# What a Minibinder Needs on a Bacterial C_GCAxxG_C_C Family Protein

Target, a C_GCAxxG_C_C family protein from Bacteria (possibly one domain of it): MSRVSQAVELFQQDCACSQAILATYGETLGLDRNRALRLATGFAGGMRMGETCGAVTGALMVLGLRHGGDHSGTRRGRDAVYAAVQQFTSRFQQRNGSVICKDLLGCDISTPEGMQTARQQNLFKTKCTRMVQDAAEILEDMAPGLPPRHD

Starting binder, a 71-residue minibinder: HLSPPARELIRLARRLRRAEAAGDDEEFERLRREARRIAREYSAELSEEEIERIARERGEDDYDLYWFLFV

The predicted pose of the binder on its target:
């Protein structure tokens, strides 16, 4: 099973979108599943405010692990992570039009009315699943086996 | 008259409450995953009245229940 499929399956079964991404991709980067789930909890539902999508913030944490390495306290290490973040968010926005949960869903799940709309239109099963899939696919496309990003 | 998914969610809500009171974390997590699976699969079929009933059985208000089940 691909890591993209693993992330989608985790989301569909028992994880928030941020947890599904970080747990799936963090494992190969030395972050055990329990810690990944705990770290990612606060980003669910666009940080409970319908803001930045949890699939995006989960991916950003993966990029930190992937590019931050042992140089996280250096300017080079921070610049590498910042560049990866800009690349990821640009690609995600090109696919989806936004990184913001309420824009992506067309309703604000931080409100009772928005949550009811999302439930009635089945947006968690449909749109949120696609957001997890898209984030995972972009992470795969950006994986270390690709050409250097210093084009 | 309650829909089949609502009846199941009510049963699960009661069990979640008991597992929580007993401090049975493993049972609680198992029940939480099952409840979320049912809610997400049948979300469009659950009425507002059914959600209110499930919330009462769970011991939460409607909004917190939505987050518990769907987010």
């Amino acid at each position: 099973m691909s890591r993209v499929s693993q992330a989608v399956e985790l989301f569909q079964q028992d994880c928030a979108c941020s947890q599904a991404i970080l747990a799936t991709y963090g494992e190969t980067l030395g972050l055990d599943r329990n810690r990944a789930l705990r770290l990612a909890t606060g980003f669910a539902g666009g940080m409970r405010m319908g803001e930045t999508c949890g699939a995006v913030t989960g991916a950003l944490m993966v990029l930190g692990l992937r590019h931050g390495g042992d140089h996280s306290g250096t300017r080079r290490g921070r610049d590498a992570v910042y560049a990866a973040v800009q690349q990821f968010t640009s690609r995600f926005q090109q696919r989806n039009g936004s990184v913001i949960c309420k824009d992506l869903l067309g309703c604000d799940i931080s409100t009772p009315e928005g949550m009811q709309t999302a439930r009635q239109q089945n947006l968690f099963k449909t749109k949120c699943t696609r957001m997890v899939q898209d984030a995972a696919e972009i992470l795969e496309d950006m994986a270390p086996g690709l050409p250097p990003r210093h084009d | 008259h309650l829909s089949p998914p609502a009846r199941e969610l009510i049963r699960l809500a009661r069990r979640l409450r008991r597992a929580e009171a007993a401090g049975d974390d493993e049972e609680f997590e198992r029940l939480r995953r099952e409840a979320r699976r049912i809610a997400r699969e049948y979300s469009a079929e659950l009425s507002e009245e059914e959600i209110e009933r499930i919330a009462r059985e769970r011991g939460e208000d409607d909004y917190d229940l939505y987050w518990f089940l769907f987010v």

## The site

The binder faces two stretches of the target that lie close together in the fold. One runs from Phe11 through Gln12, Gln13 and Asp14 to Cys15 and Ala16. The other runs from Ile109 to Lys125 and includes Met115, Gln116, Arg119 and Phe124. Ala44, Gly45 and Arg48 complete the site. It mixes greasy surface (Phe11, Met115, Phe124) with charge: Asp14 is negative, while Arg48, Arg119 and Lys125 are positive.

In the starting design, binder helix 2 covers Asp14 and Phe11, and its Glu41 forms a salt bridge with target Lys125. Binder helix 4 lays Tyr63, Tyr66, Trp67 and Phe70 along the second stretch, and its Asp64 pairs with target Arg48.

Both the complexes and the verdicts on each mutation come from a structure prediction model's confidence in the interface; nothing here was measured in a laboratory.

## Round 1: Glu41Gln and Tyr66Glu

What happens when Glu41 on binder helix 2 loses its charge and Tyr66 on helix 4 gains one?

Result: the pair is a far better predicted binder than the start, and both mutations are carried forward. Gln41 keeps only slight contact with target Lys125, so a salt bridge is lost there. Tyr66 had rested against target Met115 and Arg119; Glu66 still touches Met115 and now forms a salt bridge with Arg119. Binder Arg36 also picks up contacts with Phe11, Asp14 and Cys15. The new pairing of opposite charges at Arg119 probably helps, though this round alone cannot separate the two mutations.

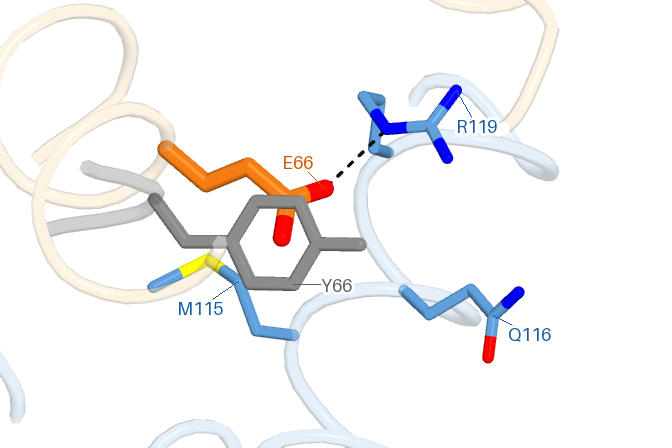
Tyr66Glu, with the old side chain in gray, the new one in orange and target residues Met115, Gln116 and Arg119 in blue. These views use one predicted model apiece and draw its polar contacts as dashes; only those that persist from model to model count as bonds in the text.

## Round 2: Arg32Asn, Arg33Leu, Leu46Glu and Val71Ile

Can helix 2 give up two arginines while Leu46, in a loop, becomes acidic and Val71, near the end of the chain, grows slightly?

Result: the modelled interface deteriorates severely, and the best design so far stays as it was. The model no longer settles on a binding arrangement, so the new side chains have no contacts to read. Before, Arg32 held Asp14 through a salt bridge and a hydrogen bond to its backbone, and Arg33 lay against the same residue. Removing two positive charges beside an acidic residue is a likely contributor. Leu46 bonds to Arg119 through its own backbone, and Val71 touches Ala44, Met115 and Phe124; their shares remain unknown.

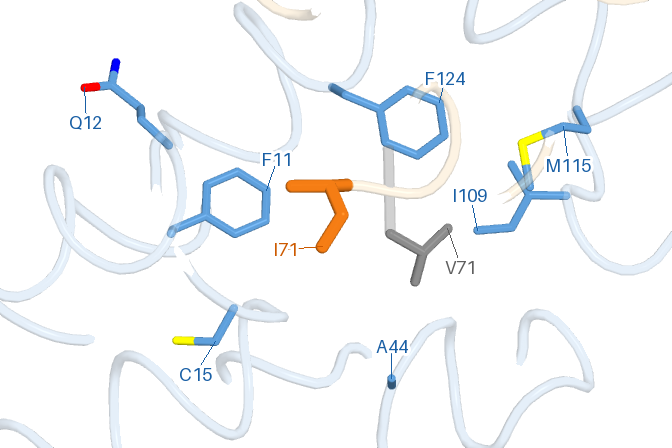
Val71Ile laid onto the earlier design's pose, near target residues Ala44, Ile109, Met115 and Phe124.

## Round 3: Arg33Tyr and Ile51Tyr

Would tyrosine serve at position 33 on helix 2 and position 51 on helix 3?

Result: predicted affinity is far lower, so neither mutation is kept. This time the contacts can be followed. Tyr33 still touches target Asp14 and adds a hydrogen bond to Gln13, while Tyr51 rests against Arg119 just as Ile51 did. The losses lie next door: Arg32 drops its hydrogen bond to the backbone of Asp14, and Arg36 lets go of Phe11 and Asp14. Tyrosine cannot replace arginine's positive charge near Asp14, which may be part of the cause.

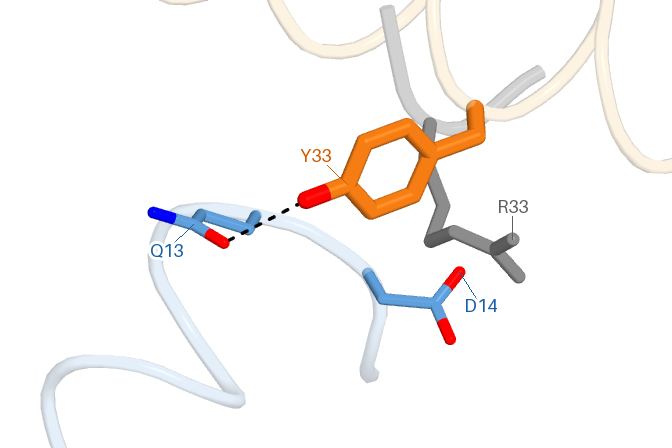
Arg33Tyr beside target residues Gln13 and Asp14.

## Round 4: Arg33Pro, Arg40His, Ser43Thr and Phe70Glu

How does the binder fare with three changes along helix 2 and an acidic residue in place of Phe70 on helix 4?

Result: the predicted effect is strongly negative, and the best design so far is unchanged. No dependable placement on the target survives. The old side chains did varied work: Arg33 lay on Asp14, Arg40 bonded to the backbone of Phe11 and touched Phe124, Ser43 bonded to the backbone of Arg119, and Phe70 covered Arg119 and Phe124. Proline tends to disrupt a helix, and glutamate is a poor match for greasy Phe124, but the round cannot say which change matters most.

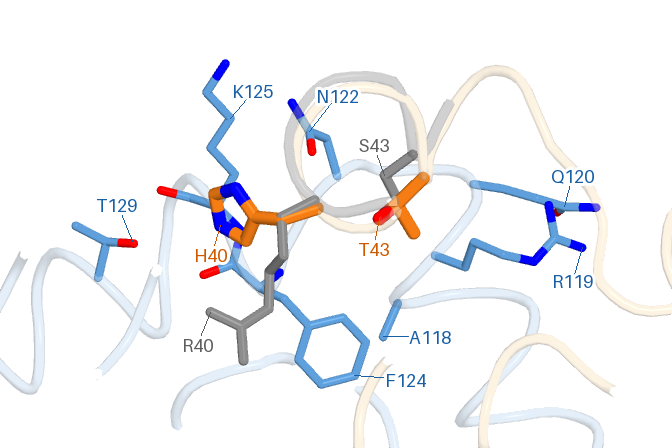
Arg40His and Ser43Thr laid onto the earlier design's pose, with target residues Arg119, Asn122, Phe124 and Lys125 among those drawn.

## Round 5: Glu48Phe and Glu66Leu

Can two acidic residues, Glu48 on helix 3 and Glu66 on helix 4, be exchanged for greasy ones?

Result: this is a much poorer predicted binder, and both glutamates stay. The complex is no longer modelled with any certainty. Each glutamate had formed a salt bridge with target Arg119; Glu48 also bonded to Gln116 and Gln120, and Glu66 touched Met115. Neither phenylalanine nor leucine can offer a negative charge to Arg119, which plausibly explains much of the loss.

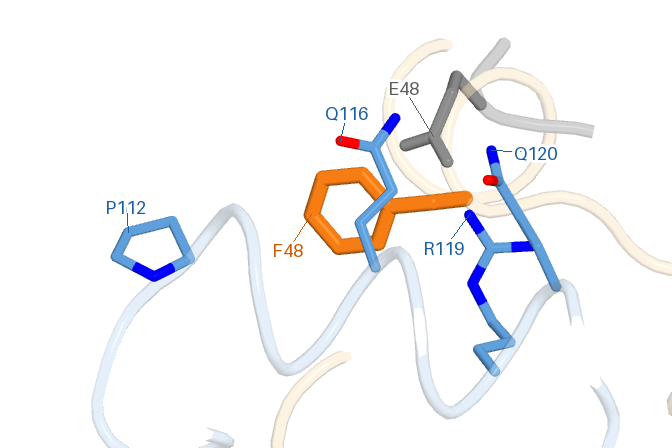
Glu48Phe laid onto the earlier design's pose, near target residues Pro112, Gln116, Arg119 and Gln120.

## Round 6: Arg36Tyr, Ala44Ser, Leu46Arg and Trp67Ser

What follows when Arg36 and Ala44 on helix 2, Leu46 in the loop and Trp67 on helix 4 all change?

Result: the modelled interface collapses, and nothing is carried forward. Before the change, Arg36 bonded to the backbones of Phe11 and Cys15, and Trp67 spread over target Ala44, Gly45, Arg48 and Met115. Binder Ala44 made only faint contact. Serine is far too small to cover what tryptophan covers, so that swap is a reasonable suspect, though the four changes cannot be told apart.

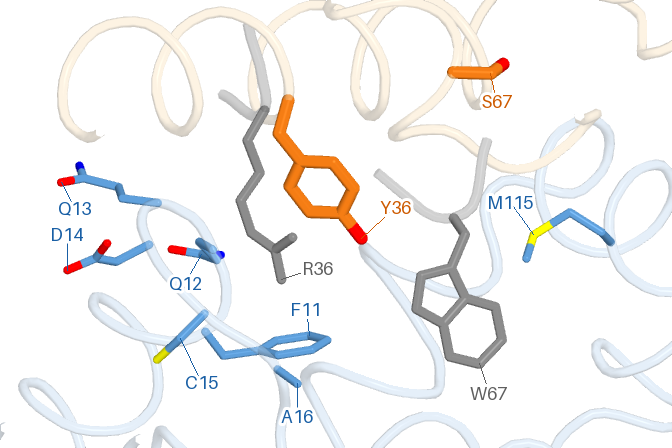
Trp67Ser and Arg36Tyr laid onto the earlier design's pose, with target residues Phe11, Asp14, Cys15 and Met115 among those drawn.

## Round 7: Arg40Glu, Ser43Tyr, Glu48Ser and Phe70Ile

Does the interface tolerate a reversed charge at position 40, a bulky residue at 43, and smaller ones at 48 and 70?

Result: predicted affinity drops drastically, leaving the best design so far in place. The model finds no convincing pose. Lost with it are Arg40's bond to the backbone of Phe11, Ser43's bond to the backbone of Arg119, Glu48's salt bridge with Arg119, and Phe70's cover over Arg119 and Phe124. Losing the negative charge at 48 probably weakens the hold on Arg119, but the blame is shared in unknown proportions.

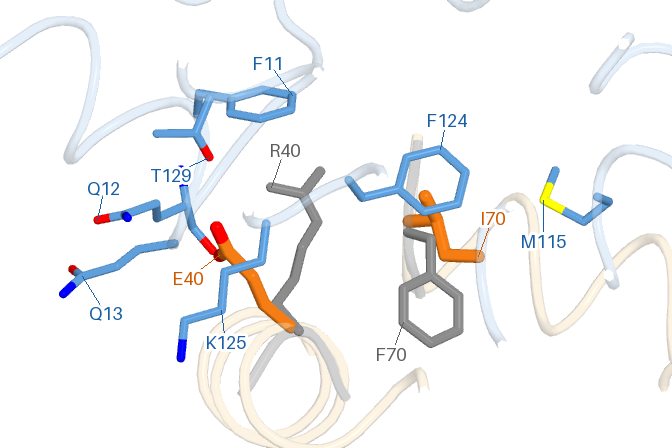
Arg40Glu and Phe70Ile laid onto the earlier design's pose, with target residues Phe11, Met115, Phe124 and Lys125 among those drawn.

## Round 8: Arg36Ser, Arg37Ala, Glu66Tyr and Val71Tyr

What if two helix 2 arginines shrink while positions 66 and 71 both become tyrosine?

Result: the combination is a far poorer predicted binder and is dropped. Arg37 had no steady partner on the target, so its contacts offer no explanation. The others had more to lose: Arg36 its bonds to the backbones of Phe11 and Cys15, Glu66 its salt bridge with Arg119, and Val71 its place against Ala44, Met115 and Phe124. Tyrosine at 66 takes away a charge that Arg119 could pair with, which may account for part of the fall.

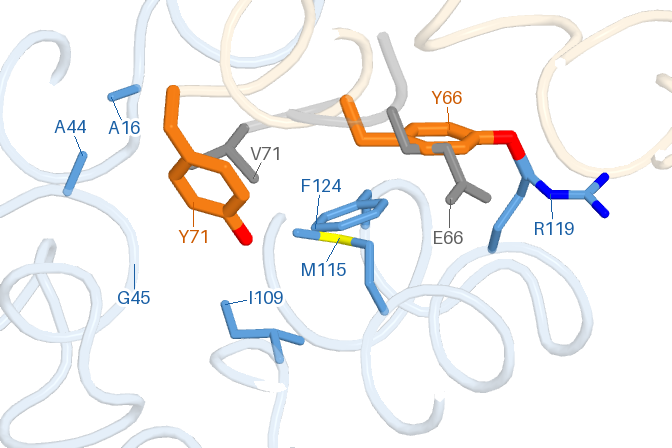
Val71Tyr and Glu66Tyr, with target residues Ala44, Met115, Arg119 and Phe124 among those drawn.

## Round 9: Arg36Leu and Arg37His

Can leucine and histidine stand in for the neighbors Arg36 and Arg37 on helix 2?

Result: the predicted effect is strongly negative, and both arginines remain. Leu36 makes only glancing contact with target Gln12, whereas Arg36 had bonded to the backbones of Phe11 and Cys15 and lain against Asp14. His37 brushes Gln12 and Gln13. Elsewhere Arg33 gains a salt bridge with Asp14, but Asp64 loses its own with Arg48. Leucine cannot make the hydrogen bonds that Arg36 made, a likely part of the loss.

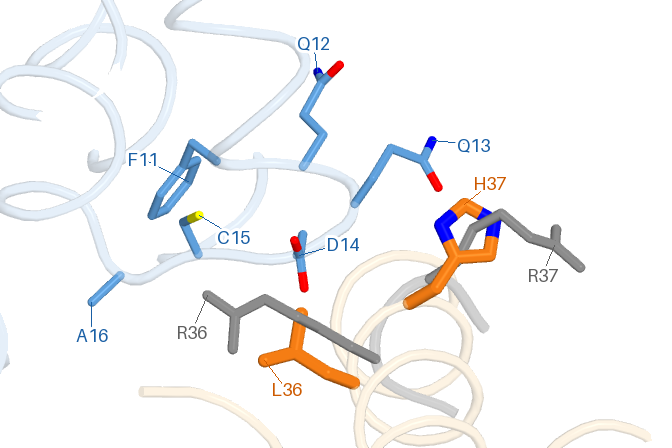
Arg36Leu and Arg37His near target residues Phe11, Gln12, Gln13, Asp14 and Cys15.

## Round 10: Asp64Glu

Does it matter whether the acid at position 64 on helix 4 is aspartate or the slightly longer glutamate?

Result: the modelled interface improves plainly, and Glu64 joins the best design so far. The salt bridge with target Arg48 is present both before and after. Around it, Arg33 gains a salt bridge with Asp14, while Arg36 loses its bond to the backbone of Phe11. With the charge unchanged, the extra reach of glutamate may suit Arg48 better, though the contacts do not prove it.

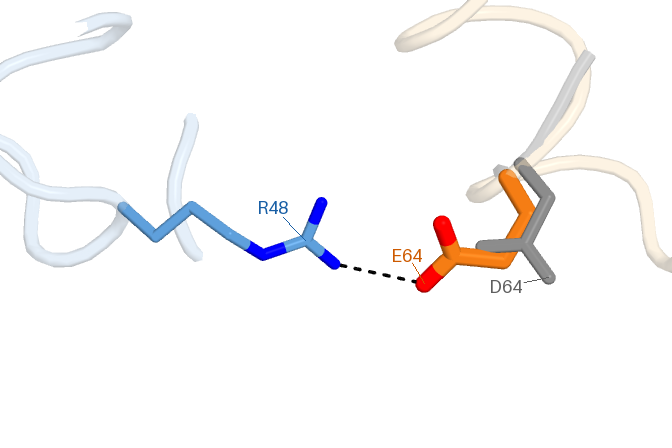
Asp64Glu beside target residue Arg48.

## Round 11: Arg37His, Leu46Met, Ile51Tyr and Glu66Pro

How do four scattered changes, one of them a proline within helix 4, affect the complex?

Result: predicted affinity is far lower, and none of the four is kept. The binding pose becomes uncertain. Arg37 had made only slight contact with Gln13, and Leu46 bonds to Arg119 through its backbone. Ile51 lay on Arg119, and Glu66 held that same residue by a salt bridge while touching Met115. Proline both removes that charge and tends to break a helix, so it is a strong suspect, though not an isolated one.

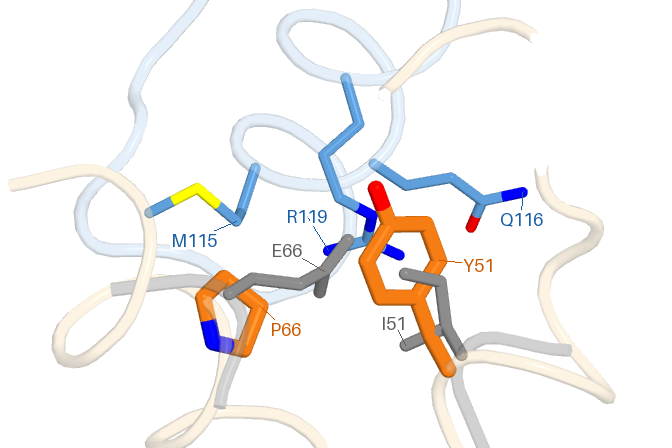
Glu66Pro and Ile51Tyr near target residues Met115, Gln116 and Arg119.

## Round 12: Glu66Tyr

What does position 66 do when it alone returns to the tyrosine of the starting design?

Result: this single mutation makes a far poorer predicted binder, and Glu66 stays. The model loses its confident pose, and with it the salt bridge to target Arg119 and the contact with Met115. Because nothing else changes, the fall belongs to this position. Tyrosine has no negative charge to offer Arg119, the most likely reason. The round also supports a real share for Glu66 in the gain of Round 1.

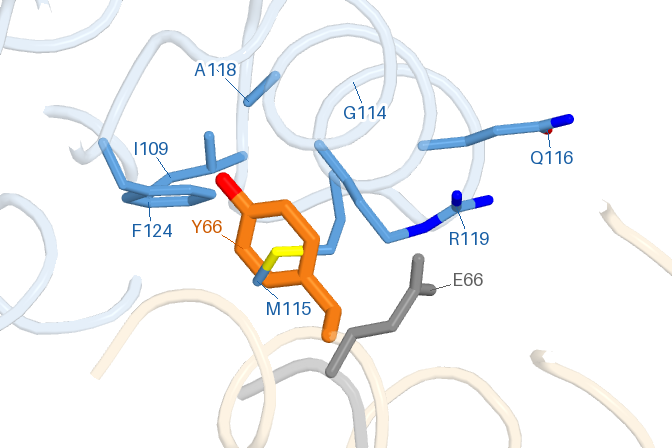
Glu66Tyr laid onto the earlier design's pose, with target residues Met115, Gln116, Arg119 and Phe124 among those drawn.

## Round 13: Arg33Gln, Arg36Gln, Arg40Glu and Ile51Met

Can helix 2 shed three arginines at once, with methionine replacing Ile51 on helix 3?

Result: the modelled interface deteriorates severely, so the best design so far stands. No trustworthy arrangement remains. Arg33 had a salt bridge with Asp14, Arg36 bonded to the backbone of Cys15, Arg40 bonded to the backbone of Phe11, and Ile51 rested on Arg119. Glutamine is polar but uncharged, so it cannot replace the salt bridge to Asp14; that probably counts, alongside effects that cannot be separated.

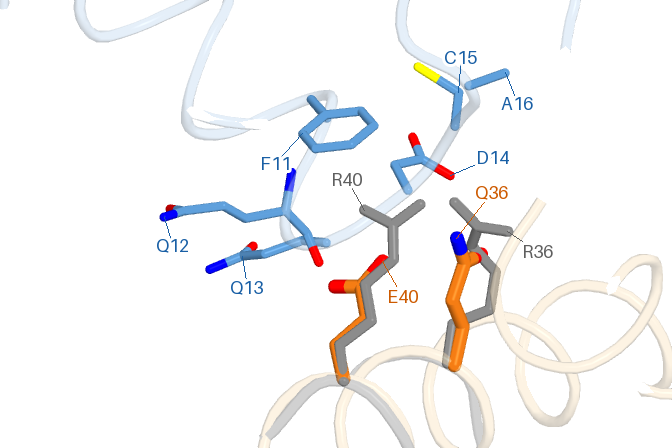
Arg40Glu and Arg36Gln laid onto the earlier design's pose, with target residues Phe11, Gln12, Asp14 and Cys15 among those drawn.

## Round 14: Arg33Gln and Val71Thr

Is a smaller set of polar swaps, at position 33 on helix 2 and position 71 near the chain's end, any easier to accept?

Result: no, predicted affinity again falls a long way, and both mutations are discarded. Gln33 makes only light contact with Gln13 and Asp14, without the salt bridge Arg33 had. Thr71 keeps Phe124 but loses Ala44, and Trp67 shifts from Ala44 to Ile109. The missing charge opposite Asp14 is a plausible cause, with the more polar side chain at 71 a possible second.

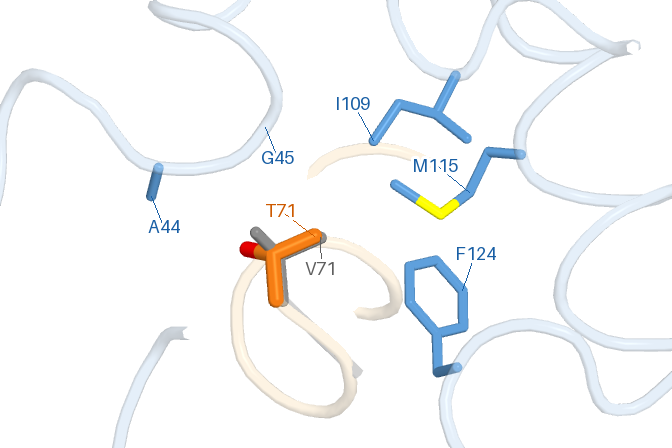
Val71Thr near target residues Ala44, Gly45, Ile109, Met115 and Phe124.

## Round 15: Glu27Arg, Arg40Leu, Gln41Glu and Tyr63Phe

What do three changes on helix 2 and the loss of a hydroxyl at position 63 on helix 4 add up to?

Result: a better predicted binder, by a plain margin, and all four mutations are carried forward. Arg27 has no steady contact, like Glu27 before it. Leu40 gives up a bond to the backbone of Phe11 and rests on Gln12 and Phe124 instead. Glu41 regains the salt bridge with Lys125. Phe63 loses a bond to the backbone of Ile109 but still covers Ser110, Thr111, Pro112 and Met115. Greasy contact at 40 and paired charges at 41 may both help; the round does not divide the credit.

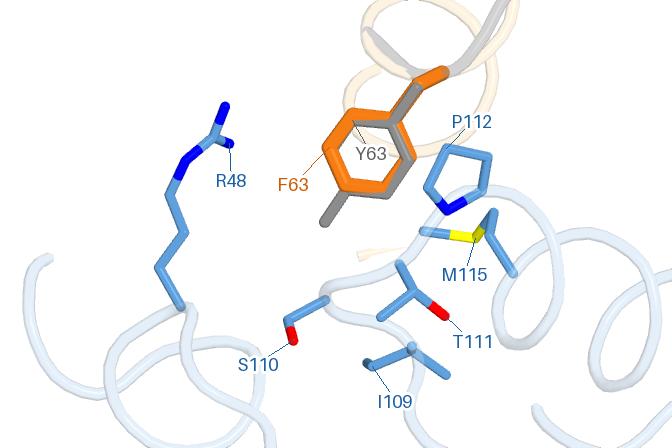
Tyr63Phe, with target residues Ile109, Ser110, Thr111, Pro112 and Met115 among those drawn.

## Round 16: Leu40Ile

Does the shape of the greasy side chain at position 40 matter?

Result: hardly; predicted affinity is about the same, and Leu40 is retained. Ile40 still touches target Gln12 but trades Phe124 for Lys125. The two side chains are alike in size and greasiness, which fits the even outcome.

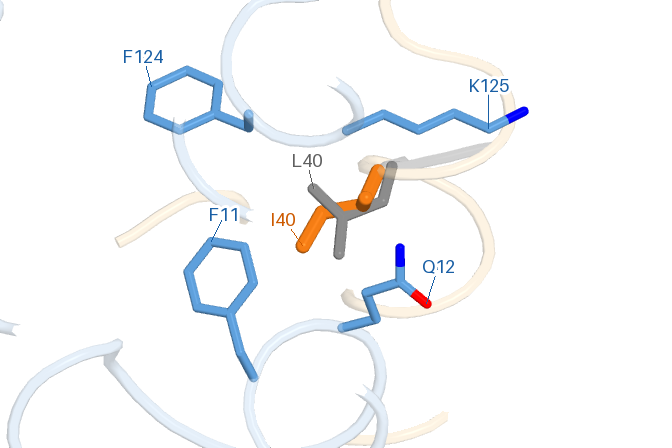
Leu40Ile near target residues Phe11, Gln12, Phe124 and Lys125.

## Round 17: Arg32His, Glu41Tyr, Ser47Tyr and Val71Asn

Can the binder absorb changes to two charged residues on helix 2, together with Ser47 in the loop and Val71?

Result: the predicted effect is strongly negative, and the best design so far is untouched. The pose can no longer be modelled with confidence. Arg32 had paired with Asp14, Glu41 with Lys125, and Val71 had rested on Ala44 and Phe124, while Ser47 only grazed Arg119. Losing charge partners at both Asp14 and Lys125 is a likely factor, though the individual shares stay hidden.

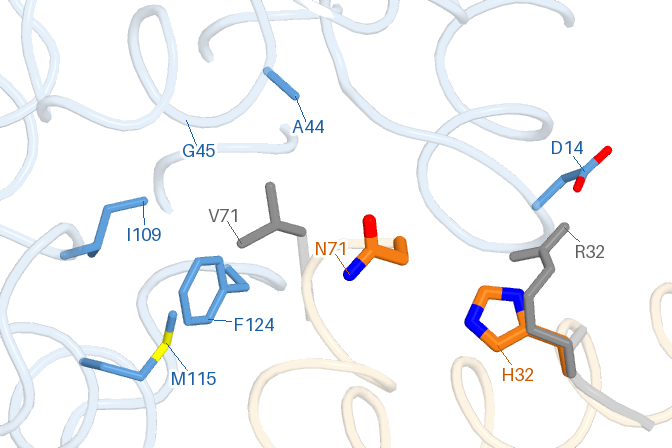
Val71Asn and Arg32His laid onto the earlier design's pose, with target residues Asp14, Ala44, Met115 and Phe124 among those drawn.

## Round 18: Glu64Leu

What is left at position 64 if its acid becomes a greasy leucine?

Result: the modelled interface is plainly worse, and Glu64 stays. Leu64 finds no steady partner on the target, whereas Glu64 formed a salt bridge with Arg48. As the only change, it ties the loss to this position, and the missing charge is the natural explanation.

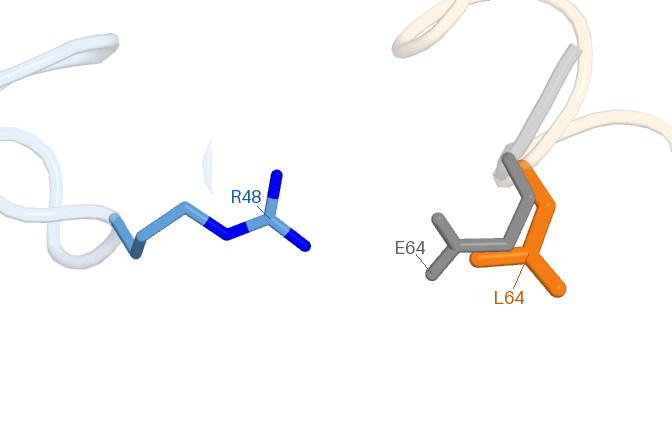
Glu64Leu beside target residue Arg48.

## The overall best design

The best design is the one that emerged from Round 15. It differs from the start by Glu27Arg, Arg40Leu, Tyr63Phe, Asp64Glu and Tyr66Glu, and is a far better predicted binder. Position 41 is back to its original glutamate.

Final binder: HLSPPARELIRLARRLRRAEAAGDDERFERLRREARRIALEYSAELSEEEIERIARERGEDDFELEWFLFV

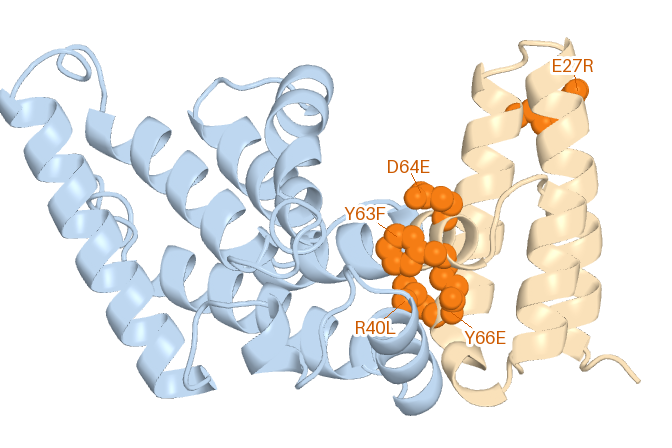
The whole final complex, with the target in pale blue, the binder in pale orange and the side chains that differ from the start as orange spheres.

## What this target wants from a binder

The clearest lessons come from mutations made alone. At position 66 the predictions favor glutamate, which faces target Arg119 and Met115; tyrosine there is far worse. At position 64 they favor an acid facing Arg48, with glutamate ahead of aspartate and leucine behind glutamate. At position 40, leucine and isoleucine are about equal, so a medium-sized greasy residue near Gln12 suffices.

Other lessons are less certain because the mutations came in groups. Arginines at 32, 33 and 36 surround Asp14 and the nearby backbone, and every combination that replaced any of them fared far worse. Keeping positive, hydrogen-bonding side chains there is the safer course. Glu48 likewise appears worth keeping for Arg119. Glu41 pairs with Lys125 in the final design, but the large gain in Round 1 came with glutamine there, so its value is unsettled.

The greasy side of the interface rests on Phe63, Trp67, Phe70 and Val71, which cover the surface from Ser110 to Met115 and on to Phe124, with Ala44 and Gly45 alongside. Replacements at 67, 70 and 71 appeared only in failing groups, so the predictions favor leaving them alone. Phe63 arrived in a successful group, which suggests that the tyrosine hydroxyl is dispensable.

What to avoid follows from the same map: removing positive charge near Asp14, removing negative charge near Arg48 or Arg119, and placing proline within the binding helices. One loose end remains in the final design, where binder Glu29 sits close to Asp14 with the same charge. No round tests that position, so it is an open question rather than a lesson.